The target is 5-formyltetrahydrofolate cyclo-ligase from Verrucomicrobiota. Every structure and every effect on binding described here is a computed, reasonable guess from a prediction model; none of it is measured.

Target sequence: MDLRAAKAQLRAEMKALRAELSPASHEQQAAQAASVLLSLPQWSVARVVCLYASFKHELGTHRLLQTALDEGKVLVLPRTQPDGTLSLHEVSDLSTLTSSHLGILEPAPSAPRRDVTEVDLFLVPGLAFAADGHRLGYGAGFYDRLLNQAKPTAFTVGYGFEFQIAPEVPAESHDHCLHAIVTPAGVVPKVSR

Starting binder, a 63-residue minibinder: MTKQEQLKQNHIKIFNKLKNEFKASNDPKEKDRLDDSFEQYVDRFGDYLTEEEIEEFRADFVR

A model of the two together, with the target as the first chain:
Amino acid sequence: MDLRAAKAQLRAEMKALRAELSPASHEQQAAQAASVLLSLPQWSVARVVCLYASFKHELGTHRLLQTALDEGKVLVLPRTQPDGTLSLHEVSDLSTLTSSHLGILEPAPSAPRRDVTEVDLFLVPGLAFAADGHRLGYGAGFYDRLLNQAKPTAFTVGYGFEFQIAPEVPAESHDHCLHAIVTPAGVVPKVSR
Amino acid sequence: MTKQEQLKQNHIKIFNKLKNEFKASNDPKEKDRLDDSFEQYVDRFGDYLTEEEIEEFRADFVR
């Protein structure tokens, strides 16, 4: 099976599993996953954190965004551009987030920019994750391009439901390999392939 | 012109952009990436379109 076909098969499996998720279970799991992330030593030492505003079926991040602000972190969120690139902006008040032309909450255009190289920890969404750190995400490479600009010491964390953990994720040699993956059940034990 | 209809049209513009880039490319690896980009876009934003509309776009990525 070639790489494209393997990705399509995994995508279909994840969509089927995601369709079974109940709203009540979603909120409880979001709280559990946030607690796991907040317990990481790498979270404790990070000053500048790049998180995202979860959309629809994604594991919810709203409580985590507020907690980052309450702890005094420098919170940055991505803003999508019409050409599909991401810019990072400081957010000090979640009420200032606005719906983009695509319906995703994003920082106001006037929010101060932050250079990608200033970020200590990135929270990274995806459709599926493997214990070796590979991720099936947005095919336009939004996060792969963003993470390629990150400083070498930045810590990258995949964030998803337990059902999104797959035995393997089809990957190319240049794809970013995440340092950790967090689910509501805990930190996924890292394995080598 | 509702806000929901405007959002749908904004997404259709992106679907058309991906389709046009796919059709314009002669590089098989680039076509594979664009097809994957389309499917990932459907995963995140497909709820703005009907299944029939999505299948119409998908048919253009099979070549």

### Variant 1: Asp35→Trp and Arg44→Tyr

Both mutations fall on the binder's second helix. In the working design, here the starting binder, Asp35 forms a salt bridge with the target's Arg4. Arg44 packs against the target's Phe55 and Tyr138 and pairs its positive charge with Glu58.

With Asp35→Trp and Arg44→Tyr applied, binding to the target is predicted to be reduced, so the starting binder remains the working design. The model does not place either new side chain with confidence, so no new contacts can be read. Both mutations remove a charge that had an opposite partner on the target, which is a plausible reason for the loss, but the variant cannot say which one matters more.

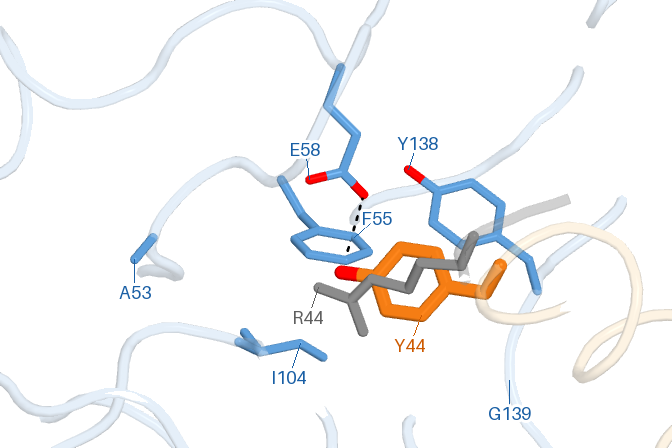
Close-up of Arg44→Tyr, with the old side chain in gray, the new one in orange, and target residues including Phe55, Glu58, Ile104 and Tyr138 in blue. Dashes in these pictures mark polar contacts in a single prediction; the discussion ignores those that don't recur across predictions.

### Variant 2: Ser37→Met

Ser37 lies on the second helix, at the edge of the interface, where it makes only slight contact with the target's Ala140. The mutation swaps a small polar side chain for a longer, nonpolar one.

For Ser37→Met, predicted binding holds steady versus the working design, which stays unchanged. Met37 now packs against Ala140, and the neighboring Gln40 of the binder reaches that residue too. The extra contact is nonpolar against nonpolar, yet it brings no predicted gain. Perhaps a single small alanine offers too little surface to reward it.

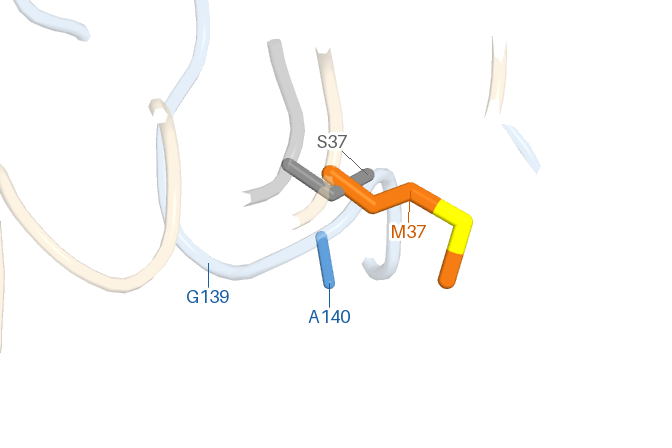
Close-up of Ser37→Met beside target residues Gly139 and Ala140.

### Variant 3: Ser37→Asp and Gln40→Gly

Position 37 changes again, this time to a negative charge, together with a neighbor one helical turn along. Ser37 still just grazes the target's Ala140. Gln40 does more: it packs on Gly137 and Tyr138, and its side chain hydrogen-bonds to the backbone of Gly139.

The binder carrying Ser37→Asp and Gln40→Gly is predicted to outperform the working design in binding the target, and it becomes the new working design. Asp37 packs against Ala140. Gly40 has no side chain to offer, but its backbone hydrogen-bonds with the backbone of Gly139. Elsewhere, the binder's Arg63 comes near the target's Arg4, a pairing of like charges that should not help. These contacts do not clearly explain the gain, and the two mutations are not separated.

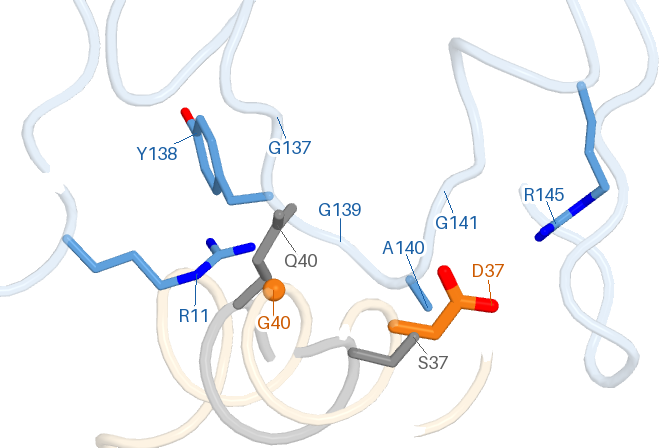
Close-up of Ser37→Asp and Gln40→Gly near target residues including Gly137, Tyr138, Gly139 and Ala140.

### Variant 4: Glu39→Asn, Tyr41→Phe and Phe45→Asp

All three mutations are on the second helix. Glu39 packs against the target's Arg11, Tyr41 against Ala140, and Phe45 against Phe55 and Ile104.

It is this trio that is being evaluated, and the resulting binder is predicted to be looser than the working design, which is kept. Asn39 still packs on Arg11, but without a negative charge. Phe41 only skims its surroundings, and Asp45 has little contact left with Phe55 and none with Ile104. Two hydrogen bonds to the target also disappear, one from His11 and one from Gly40. A likely contributor is the charged Asp45 in a nonpolar setting, though the other two mutations may share the blame.

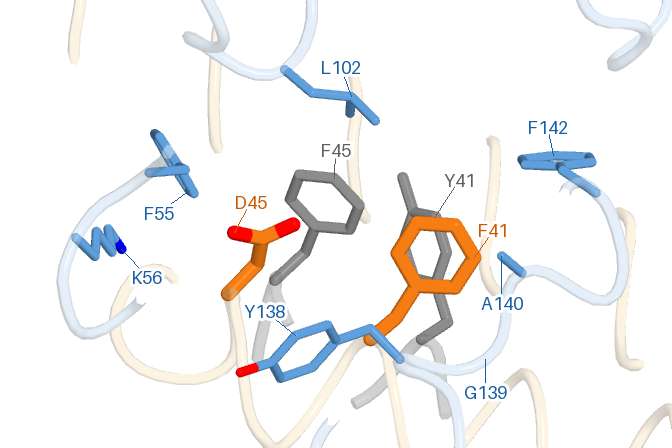
Close-up of Tyr41→Phe and Phe45→Asp, with target residues including Phe55, Leu102, Tyr138 and Ala140.

### Variant 5: Asp47→Leu

Asp47, farther along the second helix, forms a salt bridge with the target's Lys56. Leucine cannot make that bridge, but it is nonpolar and somewhat larger.

With Asp47→Leu applied, binding to the target is predicted to be maintained, and the working design does not change. Leu47 packs on Phe55 and on Lys56. The nonpolar contact, notably with the aromatic ring of Phe55, probably offsets the lost charge pairing.

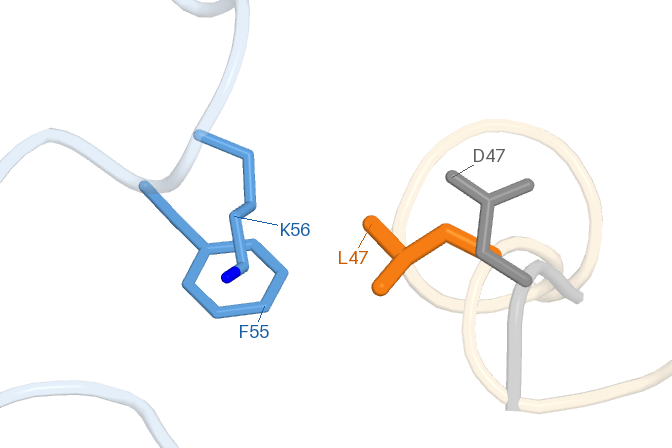
Close-up of Asp47→Leu beside target residues Phe55 and Lys56.

### Variant 6: Ile14→Pro

Now to the first helix. Ile14 makes only light contact with the target's Leu102, so little direct contact is at stake.

For Ile14→Pro, predicted binding deteriorates versus the working design, which stays in place. Pro14 is not confidently positioned, so its contacts cannot be judged. Proline generally fits poorly within a helix, so the harm may come from disturbing the helix rather than from losing one slight contact.

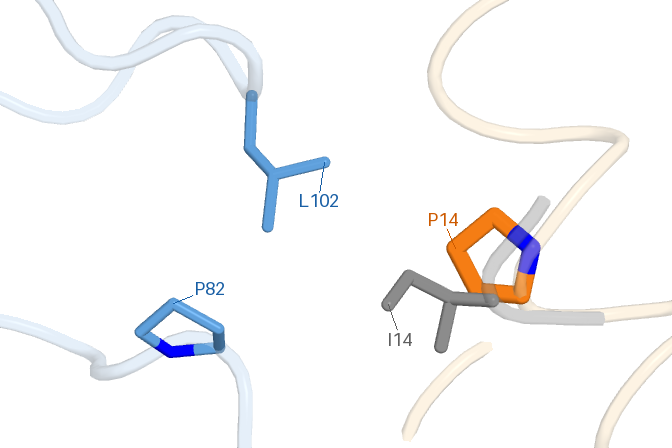
Close-up of Ile14→Pro, with target residues Pro82 and Leu102.

### Variant 7: Asp36→Glu, Glu39→Tyr and Asp47→Ser

This variant changes three acidic residues on the second helix. Asp36 forms salt bridges with the target's Lys7 and Arg11, Glu39 packs on Arg11, and Asp47 pairs with Lys56. The first mutation keeps the negative charge; the other two remove it.

The binder carrying Asp36→Glu, Glu39→Tyr and Asp47→Ser is predicted to underperform the working design by a wide margin, and it is set aside. None of the three new side chains has a reliable modelled position. Weaker charge pairing with the target's basic residues is a reasonable suspect, but the mutations cannot be told apart.

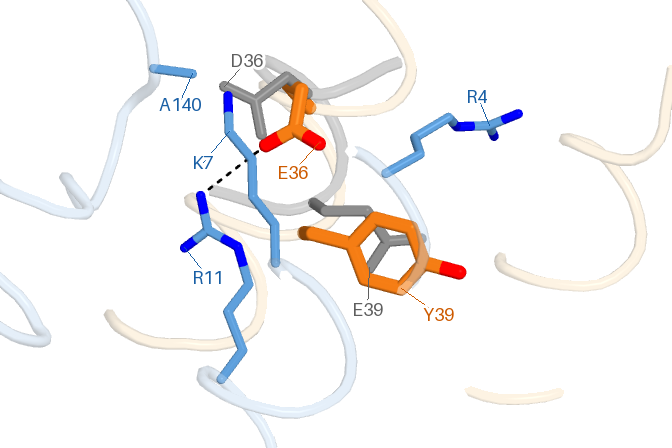
Close-up of Asp36→Glu and Glu39→Tyr near target residues Arg4, Lys7, Arg11 and Ala140.

### Variant 8: His11→Leu

His11, on the first helix, meets the target's Leu102 in two ways: it packs against the residue, and its side chain hydrogen-bonds to the backbone there. Leucine can keep the first contact but not the second.

It is His11→Leu that is being evaluated, and the resulting binder is predicted to be a much tighter binder of the target than the working design. It takes over as the working design. Leu11 packs on Leu102, now joined by the binder's Ile14 and Tyr41. The side chain of Asp37 gains a hydrogen bond to the backbone of Ala140, while Gly40 loses its bond with Gly139. Since this is a single mutation, the gain belongs to it; the likely reason is that a nonpolar side chain suits a nonpolar leucine better than histidine does.

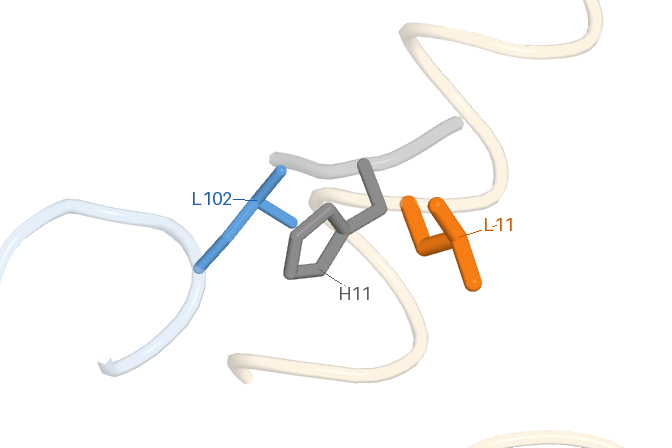
Close-up of His11→Leu against target residue Leu102.

### Variant 9: Asp37→Met

Asp37 packs on the target's Ala140, and its side chain hydrogen-bonds to the backbone there. Methionine returns to this position, now in a different background.

With Asp37→Met applied, binding to the target is predicted to be maintained, and Asp37 stays in the working design. Met37 still packs on Ala140 but loses the hydrogen bond. Nonpolar contact may simply stand in for the polar one.

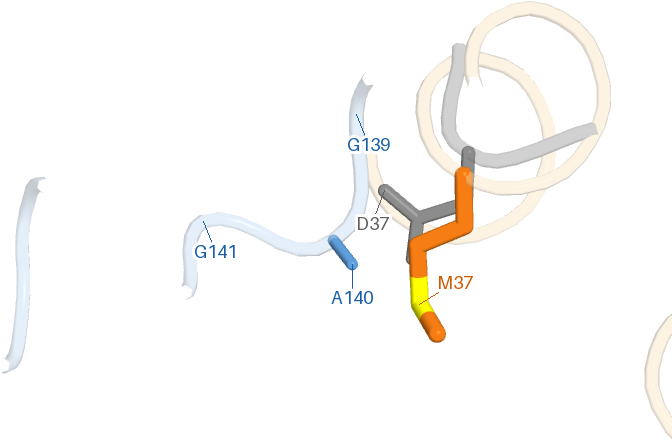
Close-up of Asp37→Met beside target residues Gly139, Ala140 and Gly141.

### Variant 10: Leu7→Tyr, Arg44→Lys and Arg63→Phe

These mutations are spread across the binder. Leu7, on the first helix, packs on the target's Leu102. Arg44, on the second, packs on Phe55, Ile104 and Tyr138 and forms a salt bridge with Glu58. Arg63, at the chain's end, packs against Arg4 despite their like charges.

For Leu7→Tyr, Arg44→Lys and Arg63→Phe together, predicted binding improves over the working design, and all three are carried forward. Tyr7 spreads over His101, Leu102 and Gly103. Lys44 keeps the salt bridge with Glu58 and the packing around it. Phe63 packs on Arg4 without the like charge, and that relief may be part of the gain. The changes are not all favorable: Asp37 loses its contacts with Ala140. No single mutation can claim the improvement.

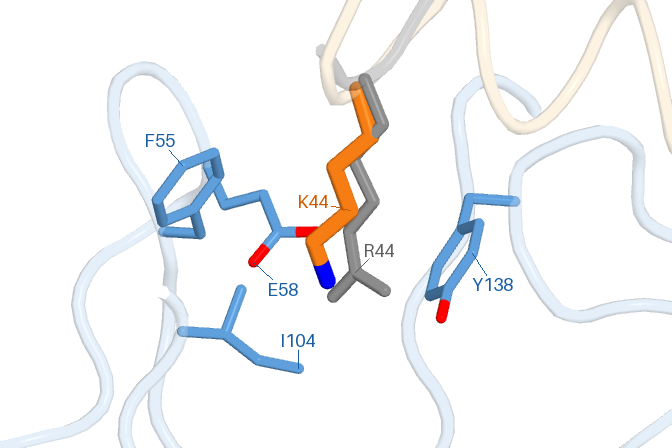
Close-up of Arg44→Lys with target residues Phe55, Glu58, Ile104 and Tyr138.

### Variant 11: Lys13→Ala, Asp35→Tyr and Asp37→Met

Lys13, on the first helix, has no steady contact with the target, and neither does Asp37 in this background. Asp35 packs on the target's Arg4 and forms a salt bridge with it.

The binder carrying Lys13→Ala, Asp35→Tyr and Asp37→Met is predicted to match the working design in binding the target, so the working design stands. Tyr35 still packs on Arg4, and Met37 packs on Ala140. The binder's Asp32 now forms a salt bridge with Arg4, which may make up for the charge lost at position 35. Asp36, however, loses its bridge to Arg11.

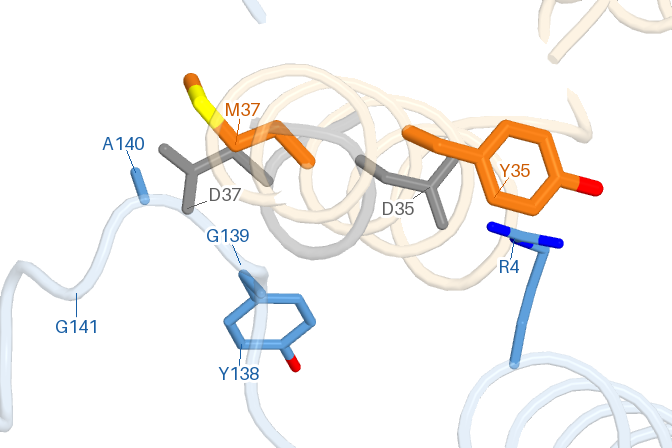
Close-up of Asp35→Tyr and Asp37→Met near target residues including Arg4, Tyr138 and Ala140.

### Variant 12: Asp43→Arg and Phe63→Gln

Asp43, on the second helix, forms a salt bridge with the target's Arg11 and packs on Leu127. Phe63 packs on Arg4. One mutation reverses a charge; the other replaces an aromatic ring with a polar chain.

It is Asp43→Arg with Phe63→Gln that is being evaluated, and the resulting binder is predicted to be far looser than the working design, which is retained. Arg43 does find contacts, including a side-chain hydrogen bond to the backbone of Gly137 and packing on Tyr138. Gln63 has no steady contact, and Asp36 loses its salt bridges with Lys7 and Arg11. Placing a positive charge against Arg11 is a likely cause, though losing Phe63 may add to it.

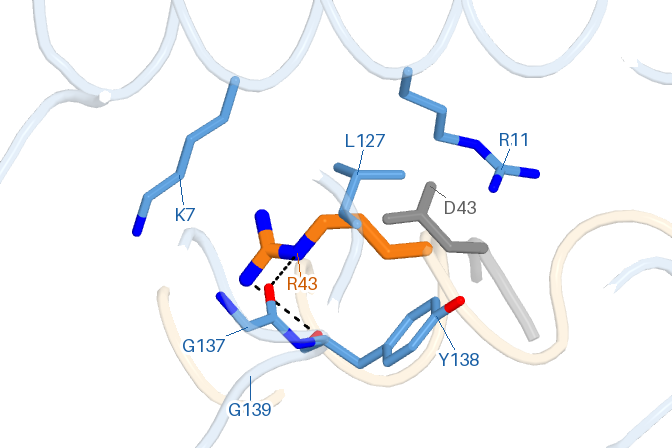
Close-up of Asp43→Arg with target residues including Arg11, Leu127, Gly137 and Tyr138.

### Variant 13: Asp37→Met

This mutation now stands alone in the current background, where Asp37 has no steady contact with the target.

With Asp37→Met applied, binding to the target is predicted to be maintained, so the working design is unchanged. Met37 packs on Ala140, and Asp32 gains a salt bridge with Arg4. Against that, Asp36 loses its bridge to Arg11, and both Tyr41 and Phe45 lose packing on Tyr138. These gains and losses may roughly cancel.

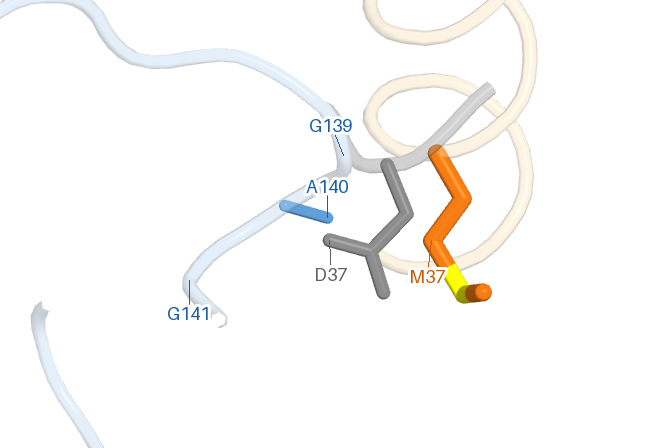
Close-up of Asp37→Met beside target residues Gly139, Ala140 and Gly141.

### Variant 14: Tyr7→Phe, Glu39→Ile and Tyr41→Arg

Tyr7, on the first helix, packs on the target's His101, Leu102 and Gly103. On the second, Glu39 packs on Arg11, and Tyr41 packs on Leu102 and Tyr138.

For this combination, predicted binding deteriorates sharply versus the working design, which is kept. Phe7 holds the same three contacts, and Ile39 still packs on Arg11, though without a charge. Arg41 keeps only a backbone hydrogen bond with Tyr138, and Asp36 loses its salt bridge with Arg11. Trading an aromatic ring for a charged chain at position 41 probably hurts, but the variant does not isolate it.

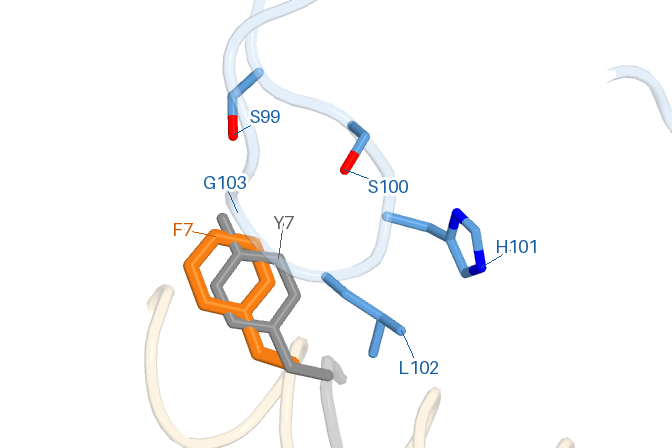
Close-up of Tyr7→Phe with target residues including His101, Leu102 and Gly103.

### Variant 15: Ile14→Asn

In the current background, Ile14 on the first helix packs firmly on the target's Leu102. Asparagine is smaller and polar.

The binder carrying Ile14→Asn is predicted to underperform the working design in binding the target, and Ile14 stays. Asn14 has only weak contact with His101 and Leu102. A polar side chain is probably a poor match for the nonpolar leucine.

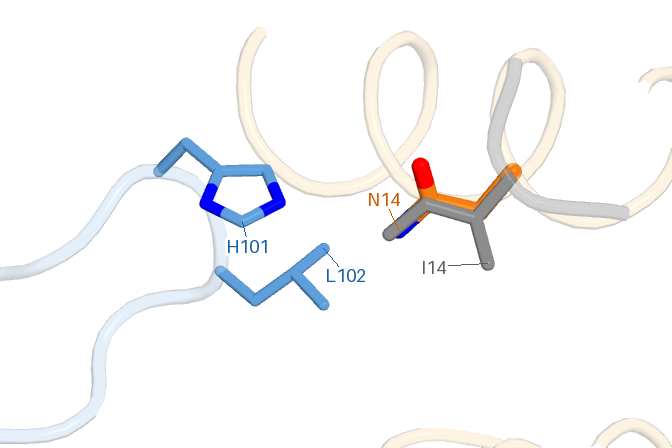
Close-up of Ile14→Asn near target residues His101 and Leu102.

### The final design

The best design overall is the one formed in variant 10. It carries Leu7→Tyr, His11→Leu, Ser37→Asp, Gln40→Gly, Arg44→Lys and Arg63→Phe, and it is predicted to bind far better than the starting binder.

Final binder sequence: MTKQEQYKQNLIKIFNKLKNEFKASNDPKEKDRLDDDFEGYVDKFGDYLTEEEIEEFRADFVF

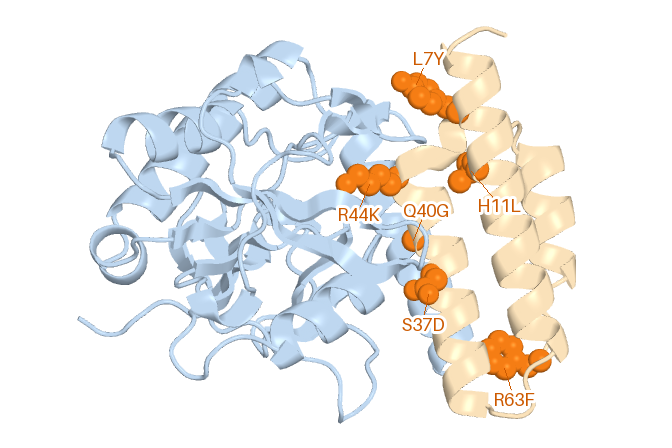
The whole final complex, with the target in pale blue, the binder in pale orange, and the side chains that differ from the start shown as orange spheres.

### What this target wants from a binder

The predictions favor a nonpolar first helix over the target's Leu102. Leucine at position 11 has the clearest support, as a large gain from a single mutation. Isoleucine at 14 is favored over both asparagine and proline. At position 7, an aromatic ring covers His101, Leu102 and Gly103, though its own share of the gain is unknown.

The second helix needs negative charge facing the target's basic residues Arg4, Lys7 and Arg11. Asp36 and Asp43 form salt bridges there, and a positive charge at 43 is best avoided. Every replacement of Glu39 accompanies a loss, but never alone. Asp35 looks more negotiable: tyrosine is tolerated there in one combination. Next to the target's Glu58, position 44 suits a positive charge that can also pack on the surrounding nonpolar and aromatic residues.

Aromatic residues at 41 and 45 match the target's Leu102 and Tyr138, with Phe45 also covering Phe55 and Ile104. Charged replacements at either position appear only in losing combinations. Phe63 is a reasonable partner for Arg4, but its effect is never isolated.

Two positions are forgiving. Position 47 accepts aspartate or leucine, and position 37 accepts aspartate or methionine, so effort is better spent elsewhere. Glycine at 40 arrives with a gain that the contacts do not explain, and it merits a test of its own.